Scientist: The target is the 23S rRNA (adenine(2030)-N(6))-methyltransferase RlmJ from Pseudomonas, and the binder is a 63-residue minibinder.
Target sequence: RRVAVHLGEGWHVPRALLPVAEKRAVMLIDPPFEQLDEMKRCAVALKETIGRMRQTVAAIWYPIKDPRLLRRFYQDLAETGAPKLLRVELYVHPLDTPASLNGSGLAIANPPWGLEEELRELMPYLADKLGQTQGSWKMDWLIAE
Starting binder sequence: MKIKVFENFIVIIFKADDDDDDERELAEVLRFITLPFLSRNNKKKTKRDFVLELLKILEEKEK

Folding the sequences together gives this model.
Amino acid sequence: RRVAVHLGEGWHVPRALLPVAEKRAVMLIDPPFEQLDEMKRCAVALKETIGRMRQTVAAIWYPIKDPRLLRRFYQDLAETGAPKLLRVELYVHPLDTPASLNGSGLAIANPPWGLEEELRELMPYLADKLGQTQGSWKMDWLIAE
Amino acid sequence: MKIKVFENFIVIIFKADDDDDDERELAEVLRFITLPFLSRNNKKKTKRDFVLELLKILEEKEK
């Protein structure tokens, strides 16, 4: 097994690494979300990933804080060109809480066969275990077929 | 399998030409990723910690 740590690559990784001669890759897109433009950069990175290697399994982890930023993000995700894109979100506060949602999500391009079914089993458990007042979850396809 | 860790990315590269069991193994890896990522509302785990846990899962296949 091989693990390599690379510093200073910024947002160029999809262009620098893809396509790979190995036929299977998982790209996890996980910035610190300390800058306002990072959600847009994730969507751009996903688009570049799919454009360079259409069959890449790619996932973006994103926080659920600002609903306006999220709506723009979802729009950008729909334009990535991914053949399939699954959205899975976990909320640790009731959805009727005004102003902000506290939770996290994964946008998964080209999810492997069986993953949606496994997540459907797992997510109620996570919402129950991780909810602070009353947890909930959501799963749907942003891009189907 | 190779794992490359970058500032904004973790890239896992699988060898081609393995049997179709790679699809099942990949789904197990992503399910494992889902737990810590979805439970990470704050920065509870670093990328390093996450990679170490991922490697344990992949090696747990048989001790």
No binding measurement backs anything we say here: the structures and the outcomes are all computed, and whether any design really binds is unknown. Take F50L first, in the binder's helix 2. What does it do?

Colleague: The F50L design is predicted to bind about as well as the parent, so the starting sequence stays the parent. Phe50 rests against the target's Leu28. Leu50 no longer reaches it and only brushes Asp30. My inference is that this spot asks little of its side chain, since a smaller hydrophobic group does as well as an aromatic ring.

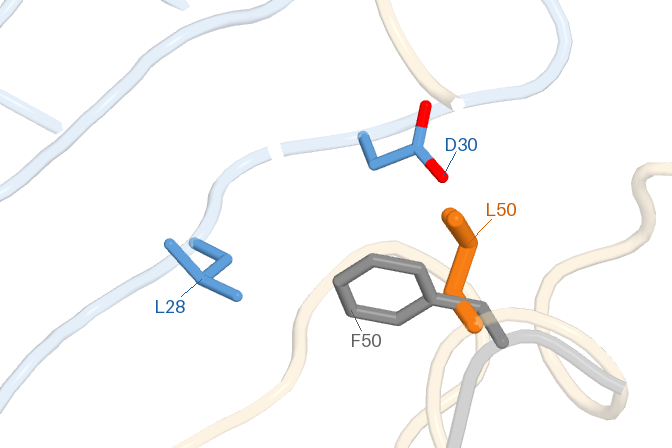
Close-up of F50L, with the old side chain in gray, the new one in orange and the target's Leu28 and Asp30 in blue. Dashes in these pictures mark polar contacts in a single prediction; the text counts only contacts that most of the models share.

Scientist: Next is R31K, in helix 1 of the binder. Does swapping one positive charge for another matter?

Colleague: Hardly: no real change in affinity is expected, and the parent is kept. Arg31 lies along the target's Glu118. Lys31 stays there, forms a salt bridge with that glutamate and also touches Leu122. Both side chains are positively charged beside an acidic residue, which probably explains why they are interchangeable.

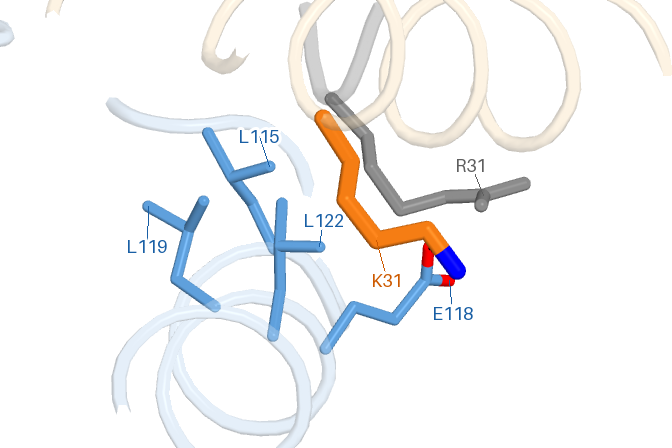
Close-up of R31K, with the target's Leu115, Glu118, Leu119 and Leu122 drawn.

Scientist: What about L26I, also in helix 1? The two side chains are the same size and differ only in shape.

Colleague: This substitution is expected to enhance affinity, and the design becomes the new parent. Leu26 sits against the target's Val26, Val57 and Pro112. Ile26 keeps all of these and adds Arg24. Elsewhere, the binder's Asp19 gains a salt bridge with the target's Lys23. I infer that this greasy patch suits an aliphatic side chain that can also lie along Arg24.

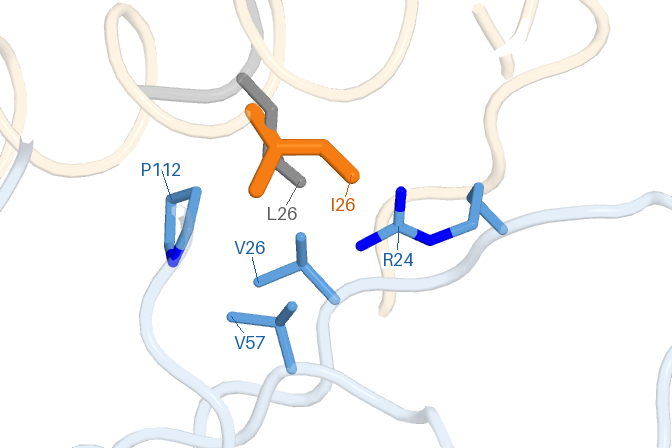
Close-up of L26I, with the target's Arg24, Val26, Val57 and Pro112 drawn.

Scientist: Now two substitutions together: I12A in strand 2 and L38Y in helix 1. How does that design do?

Colleague: It is predicted to bind worse, so the parent carrying Ile26 stays. Residue 12 keeps its backbone hydrogen bonds with the target's Val26. The larger change is at residue 38. Leu38 nestles among Leu90, Ser104, Gly105, Leu106 and Met123, and its backbone hydrogen-bonds to Ser104. Tyr38 loses all of that and touches only Leu126. A bulkier, more polar side chain may simply not fit where leucine did, but the two substitutions came together, so neither can be blamed alone.

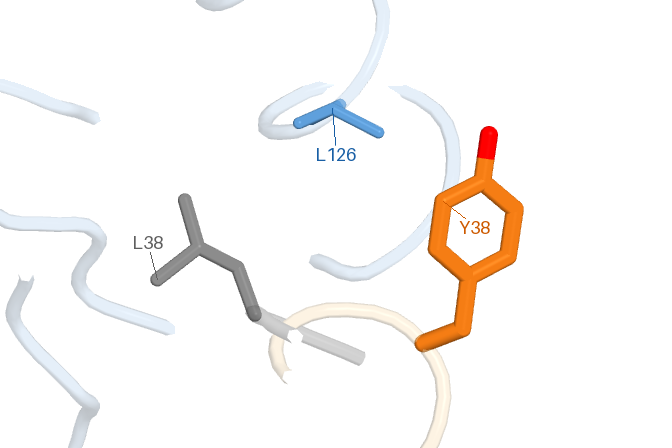
Close-up of L38Y, with the old binder laid onto the new pose and the target's Leu126 drawn.

Scientist: And A27R, in helix 1 beside residue 26? That puts a long, charged side chain where there was a methyl group.

Colleague: Affinity is expected to improve, and Arg27 joins Ile26 in the parent. Ala27 touches only the target's Pro112. Arg27 still touches it and extends to Gly114, Leu115 and Glu118. Its side chain also hydrogen-bonds to the backbone of Trp113 and forms a salt bridge with Glu118. The likely reason is that a positive charge now meets an acidic residue that alanine could not reach.

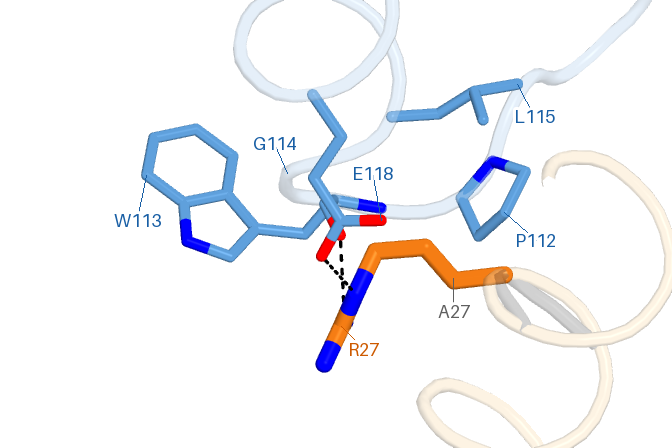
Close-up of A27R, with the target's Pro112, Trp113, Gly114, Leu115 and Glu118 drawn.

Scientist: Consider E7R, in the loop after strand 1. It reverses the charge. What follows?

Colleague: The E7R design is predicted to bind worse, and the parent is unchanged. Glu7 makes only glancing contact with the target's His6, Gly10 and Asp30. Arg7 settles against Glu9, and its backbone hydrogen-bonds with Gly8. Nearby, though, the binder's Asn8 loses its side-chain hydrogen bond to the backbone of Gly10, and Phe6 moves off Glu9. The cost may lie in those disturbed neighbors, since Arg7 itself gains contacts.

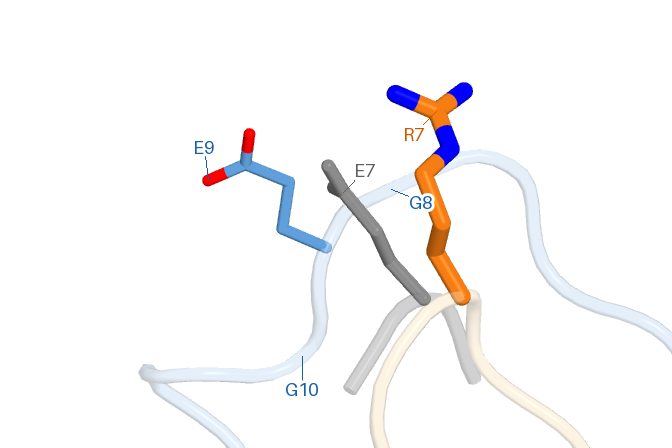
Close-up of E7R, with the target's Gly8, Glu9 and Gly10 drawn.

Scientist: Then R40K, in helix 1. The charge is the same again, as it was at residue 31.

Colleague: Here the swap is expected to reduce affinity, so Arg40 stays. Yet Lys40 keeps the salt bridge with the target's Asp30 and still lies against Trp61. The only loss nearby is the binder's Phe37 drawing away from Leu28. These contacts don't really explain the result. A tentative inference is that arginine's broader charged group suits a site with both an acid and an aromatic ring.

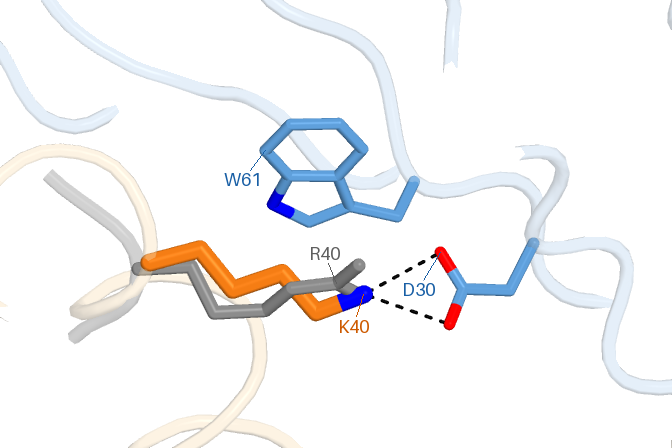
Close-up of R40K, with the target's Asp30 and Trp61 drawn.

Scientist: Try V5A in strand 1 together with K44Y in the loop between the helices. Does the pair help?

Colleague: No, this design is predicted to bind worse than the parent, which carries on as before. Ala5 keeps the backbone hydrogen bonds with the target's Ala4 and His6, but loses the side-chain contact that the binder's Val5 makes with the target's own Val5. Lys44 rests on Pro32, whereas Tyr44 merely grazes Asp30. Lost hydrophobic contact at residue 5 is a plausible cause, though nothing here separates the two substitutions.

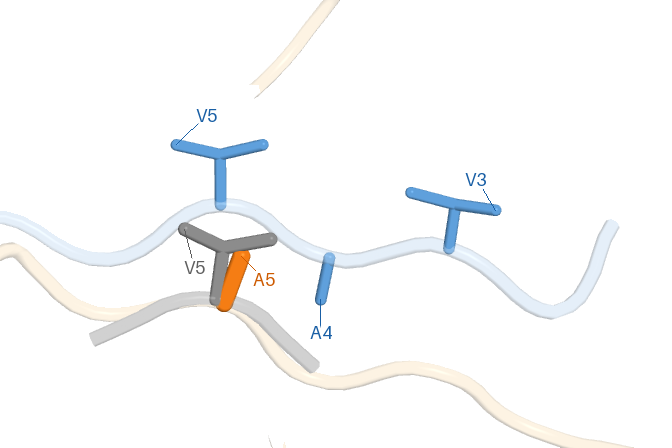
Close-up of V5A, with the target's Val3, Ala4 and Val5 drawn.

Scientist: Now E7R again, this time with P36Y in helix 1. How does the pair compare with the parent?

Colleague: It is predicted to bind better, and both substitutions enter the parent. Arg7 makes only light contact with the target's His6, Glu9 and Asp30. Neither Pro36 nor Tyr36 has a steady contact with the target. What shifts is the binder's Leu30, which leaves Pro112 for Val26, Val57 and Ile108. E7R alone fared worse against this same parent, so the improvement depends on having P36Y present. The contacts don't show how Tyr36 brings it about.

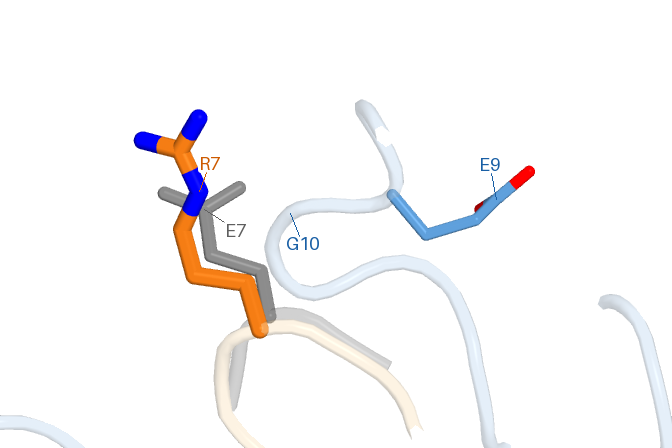
Close-up of E7R in the design that also carries P36Y, with the target's Glu9 and Gly10 drawn.

Scientist: Next, I26M and N41P, both in helix 1. What does this pair do?

Colleague: The pair is expected to enhance affinity, so the parent now has Met26 and Pro41. Met26 covers the same target residues as Ile26: Arg24, Val26, Val57 and Pro112. Asn41 touches only Val92, while Pro41 also meets Leu101, Gly103 and Ser104. The wider contact of a nonpolar side chain at residue 41 may contribute, but the two changes were not tested apart.

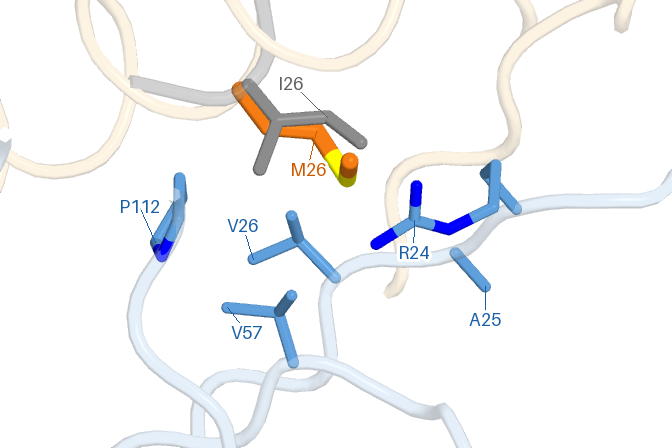
Close-up of I26M, with the target's Arg24, Ala25, Val26, Val57 and Pro112 drawn.

Scientist: What of F6Y in strand 1, combined with E59D in helix 2?

Colleague: That design is predicted to bind worse, and the parent holds. Phe6 sits among the target's His6, Glu9, Val13 and Leu17. Tyr6 keeps His6 and Val13, picks up Gly10, and loses Glu9 and Leu17. Asp59 gains a salt bridge with Arg1, where Glu59 has no steady contact. That new charge pair evidently doesn't rescue the design, but the pair alone can't say which substitution does the harm.

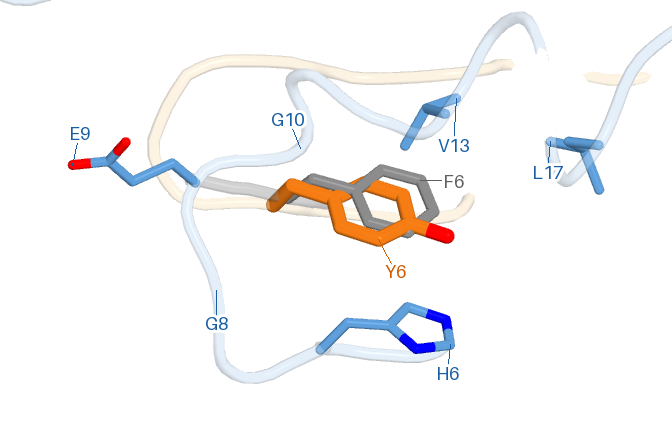
Close-up of F6Y in the design that also carries E59D, with the target's His6, Gly8, Glu9, Gly10, Val13 and Leu17 drawn.

Scientist: And F6Y with N8G, in the loop just after strand 1?

Colleague: Reduced affinity is expected here too, so neither substitution is kept. Tyr6 again gives up Glu9 and Leu17. Gly8 keeps the backbone hydrogen bonds with the target's Asp30, but has no side chain to rest on Trp11 and Pro31 as Asn8 does. Losing that cover could add to the cost, though the share belonging to each substitution is unresolved.

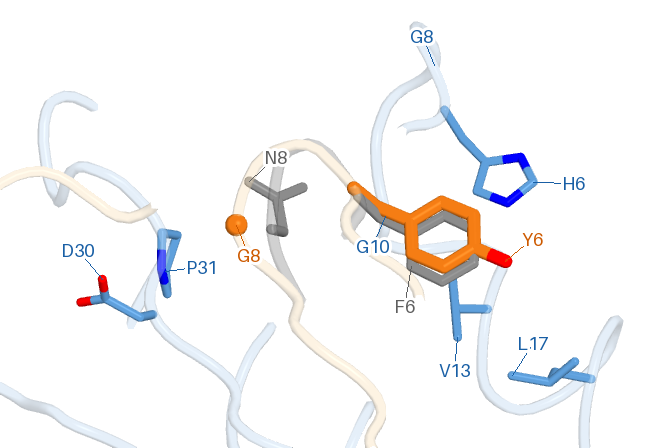
Close-up of F6Y and N8G, with the target's His6, Gly8, Gly10, Val13, Leu17, Asp30 and Pro31 drawn.

Scientist: Then what does F6Y do by itself?

Colleague: On its own it is still predicted to bind worse, and Phe6 remains in the parent. The pattern repeats: Tyr6 touches His6, Gly10 and Val13, without Glu9 or Leu17. So this substitution is unfavorable without any partner. I infer that the added hydroxyl, being polar, is poorly suited to a pocket lined partly by Val13 and Leu17.

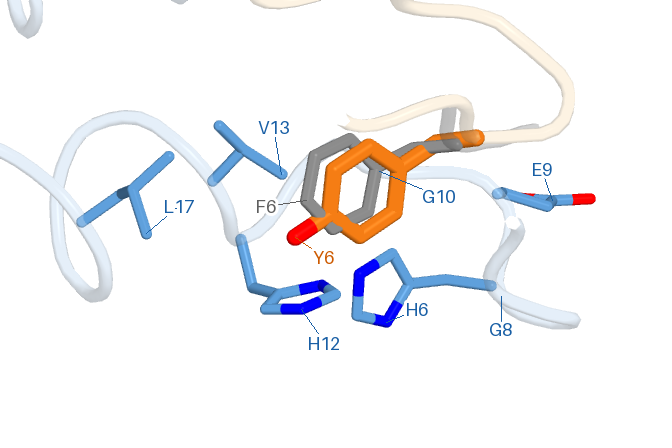
Close-up of F6Y alone, with the target's His6, Gly8, Glu9, Gly10, His12, Val13 and Leu17 drawn.

Scientist: How about M1V, at the very start of the binder chain?

Colleague: Val1 is expected to reduce affinity, so Met1 stays. Both side chains have only passing contact with the target's Arg1 and Arg2, and no other contact changes noticeably. The contacts give no explanation for this one.

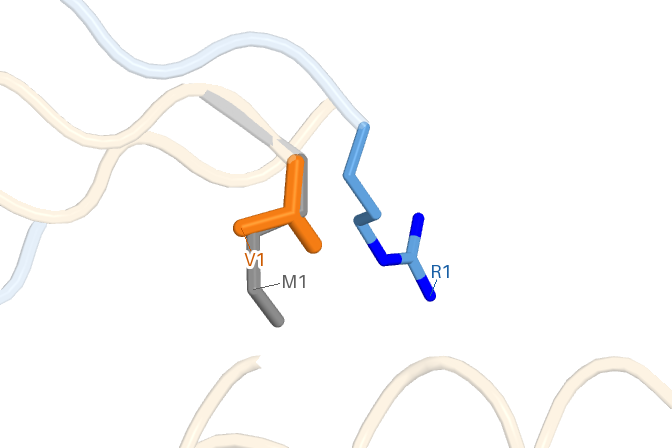
Close-up of M1V, with the target's Arg1 drawn.

Scientist: Consider L30A, in the middle of helix 1. It trims away most of a hydrophobic side chain.

Colleague: The design is predicted to bind about equally well, and the parent is not replaced. Leu30 lies against the target's Val26, Val57, Ile108 and Leu115; Ala30 touches only Pro112. Around it, the salt bridge to Arg24 passes from the binder's Glu23 to its Asp22. Perhaps that exchange of charge partners softens the loss, but the contacts don't settle why so much lost surface costs so little.

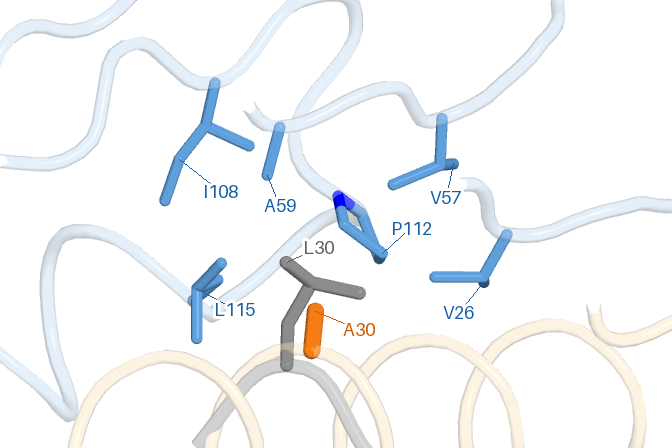
Close-up of L30A, with the target's Val26, Val57, Ala59, Ile108, Pro112 and Leu115 drawn.

Scientist: And N42F, in helix 1 next to Pro41?

Colleague: It is predicted to bind worse, so Asn42 is retained. The side chain of Asn42 hydrogen-bonds to the backbone of the target's Leu130 and to Gln132. Phe42 loses both and turns toward Val92, Leu101 and Gly103. The probable reason is that phenylalanine's side chain cannot hydrogen-bond, and its new hydrophobic contacts don't make up for that.

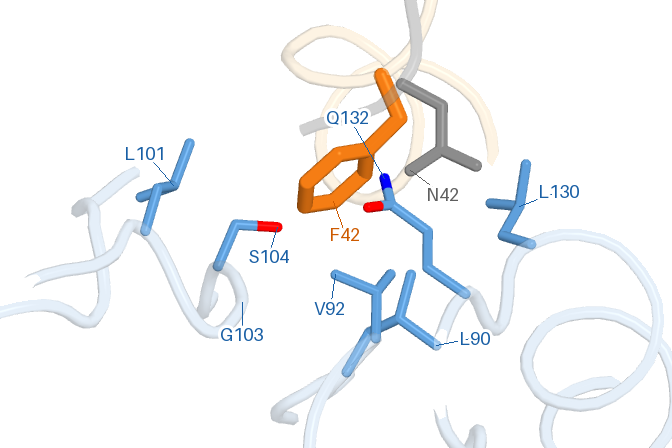
Close-up of N42F, with the target's Leu90, Val92, Leu101, Gly103, Ser104, Leu130 and Gln132 drawn.

Scientist: Which design is best overall, then?

Colleague: The current parent, which carries E7R, L26M, A27R, P36Y and N41P relative to the start. It is predicted to bind far better than the starting design.
Best binder sequence: MKIKVFRNFIVIIFKADDDDDDEREMREVLRFITLYFLSRPNKKKTKRDFVLELLKILEEKEK

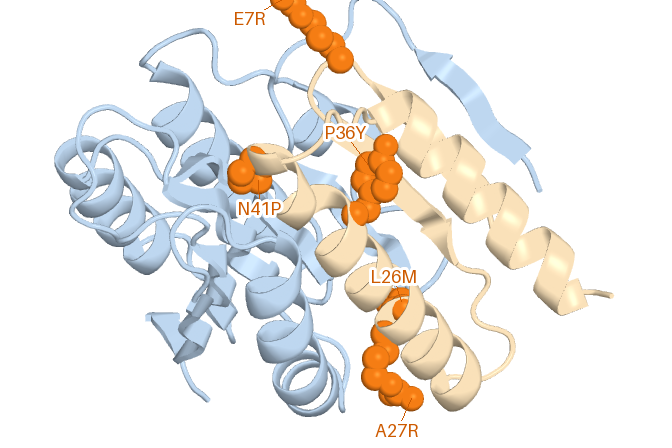
The whole final complex, with the target in pale blue, the binder in pale orange and the side chains that differ from the start as orange spheres.

Scientist: So what does this target want from a binder?

Colleague: The predictions favor two strands and a helix working together. The binder's strand 1 pairs through its backbone with the target's Arg2 to His6, and strand 2 with Arg24 to Leu28. At residue 6 they favor phenylalanine; tyrosine loses out even alone.

On helix 1, residue 26 wants an aliphatic side chain against Val26, Val57 and Pro112. Isoleucine beats leucine there, while methionine's benefit is tied to Pro41. Residue 27 wants arginine, to reach Glu118 and the backbone of Trp113. Residue 40 favors arginine over lysine near Asp30 and Trp61, whereas residue 31 accepts either beside Glu118. Residue 42 needs a side chain that can hydrogen-bond with Leu130's backbone and Gln132, as asparagine does.

Some positions are forgiving: leucine matches phenylalanine at 50, and alanine matches leucine at 30. Others keep their doubt. Leucine at 38 and valine at 5 look worth keeping, but each was changed alongside another residue. Arg7 is favorable only with Tyr36 present, and Met1 is preferred to valine for no visible reason.

What to avoid, then, is a polar group on the ring at 6, a purely hydrophobic ring at 42, and the assumption that more contacts, or a like-for-like charge, will always be predicted to bind as well.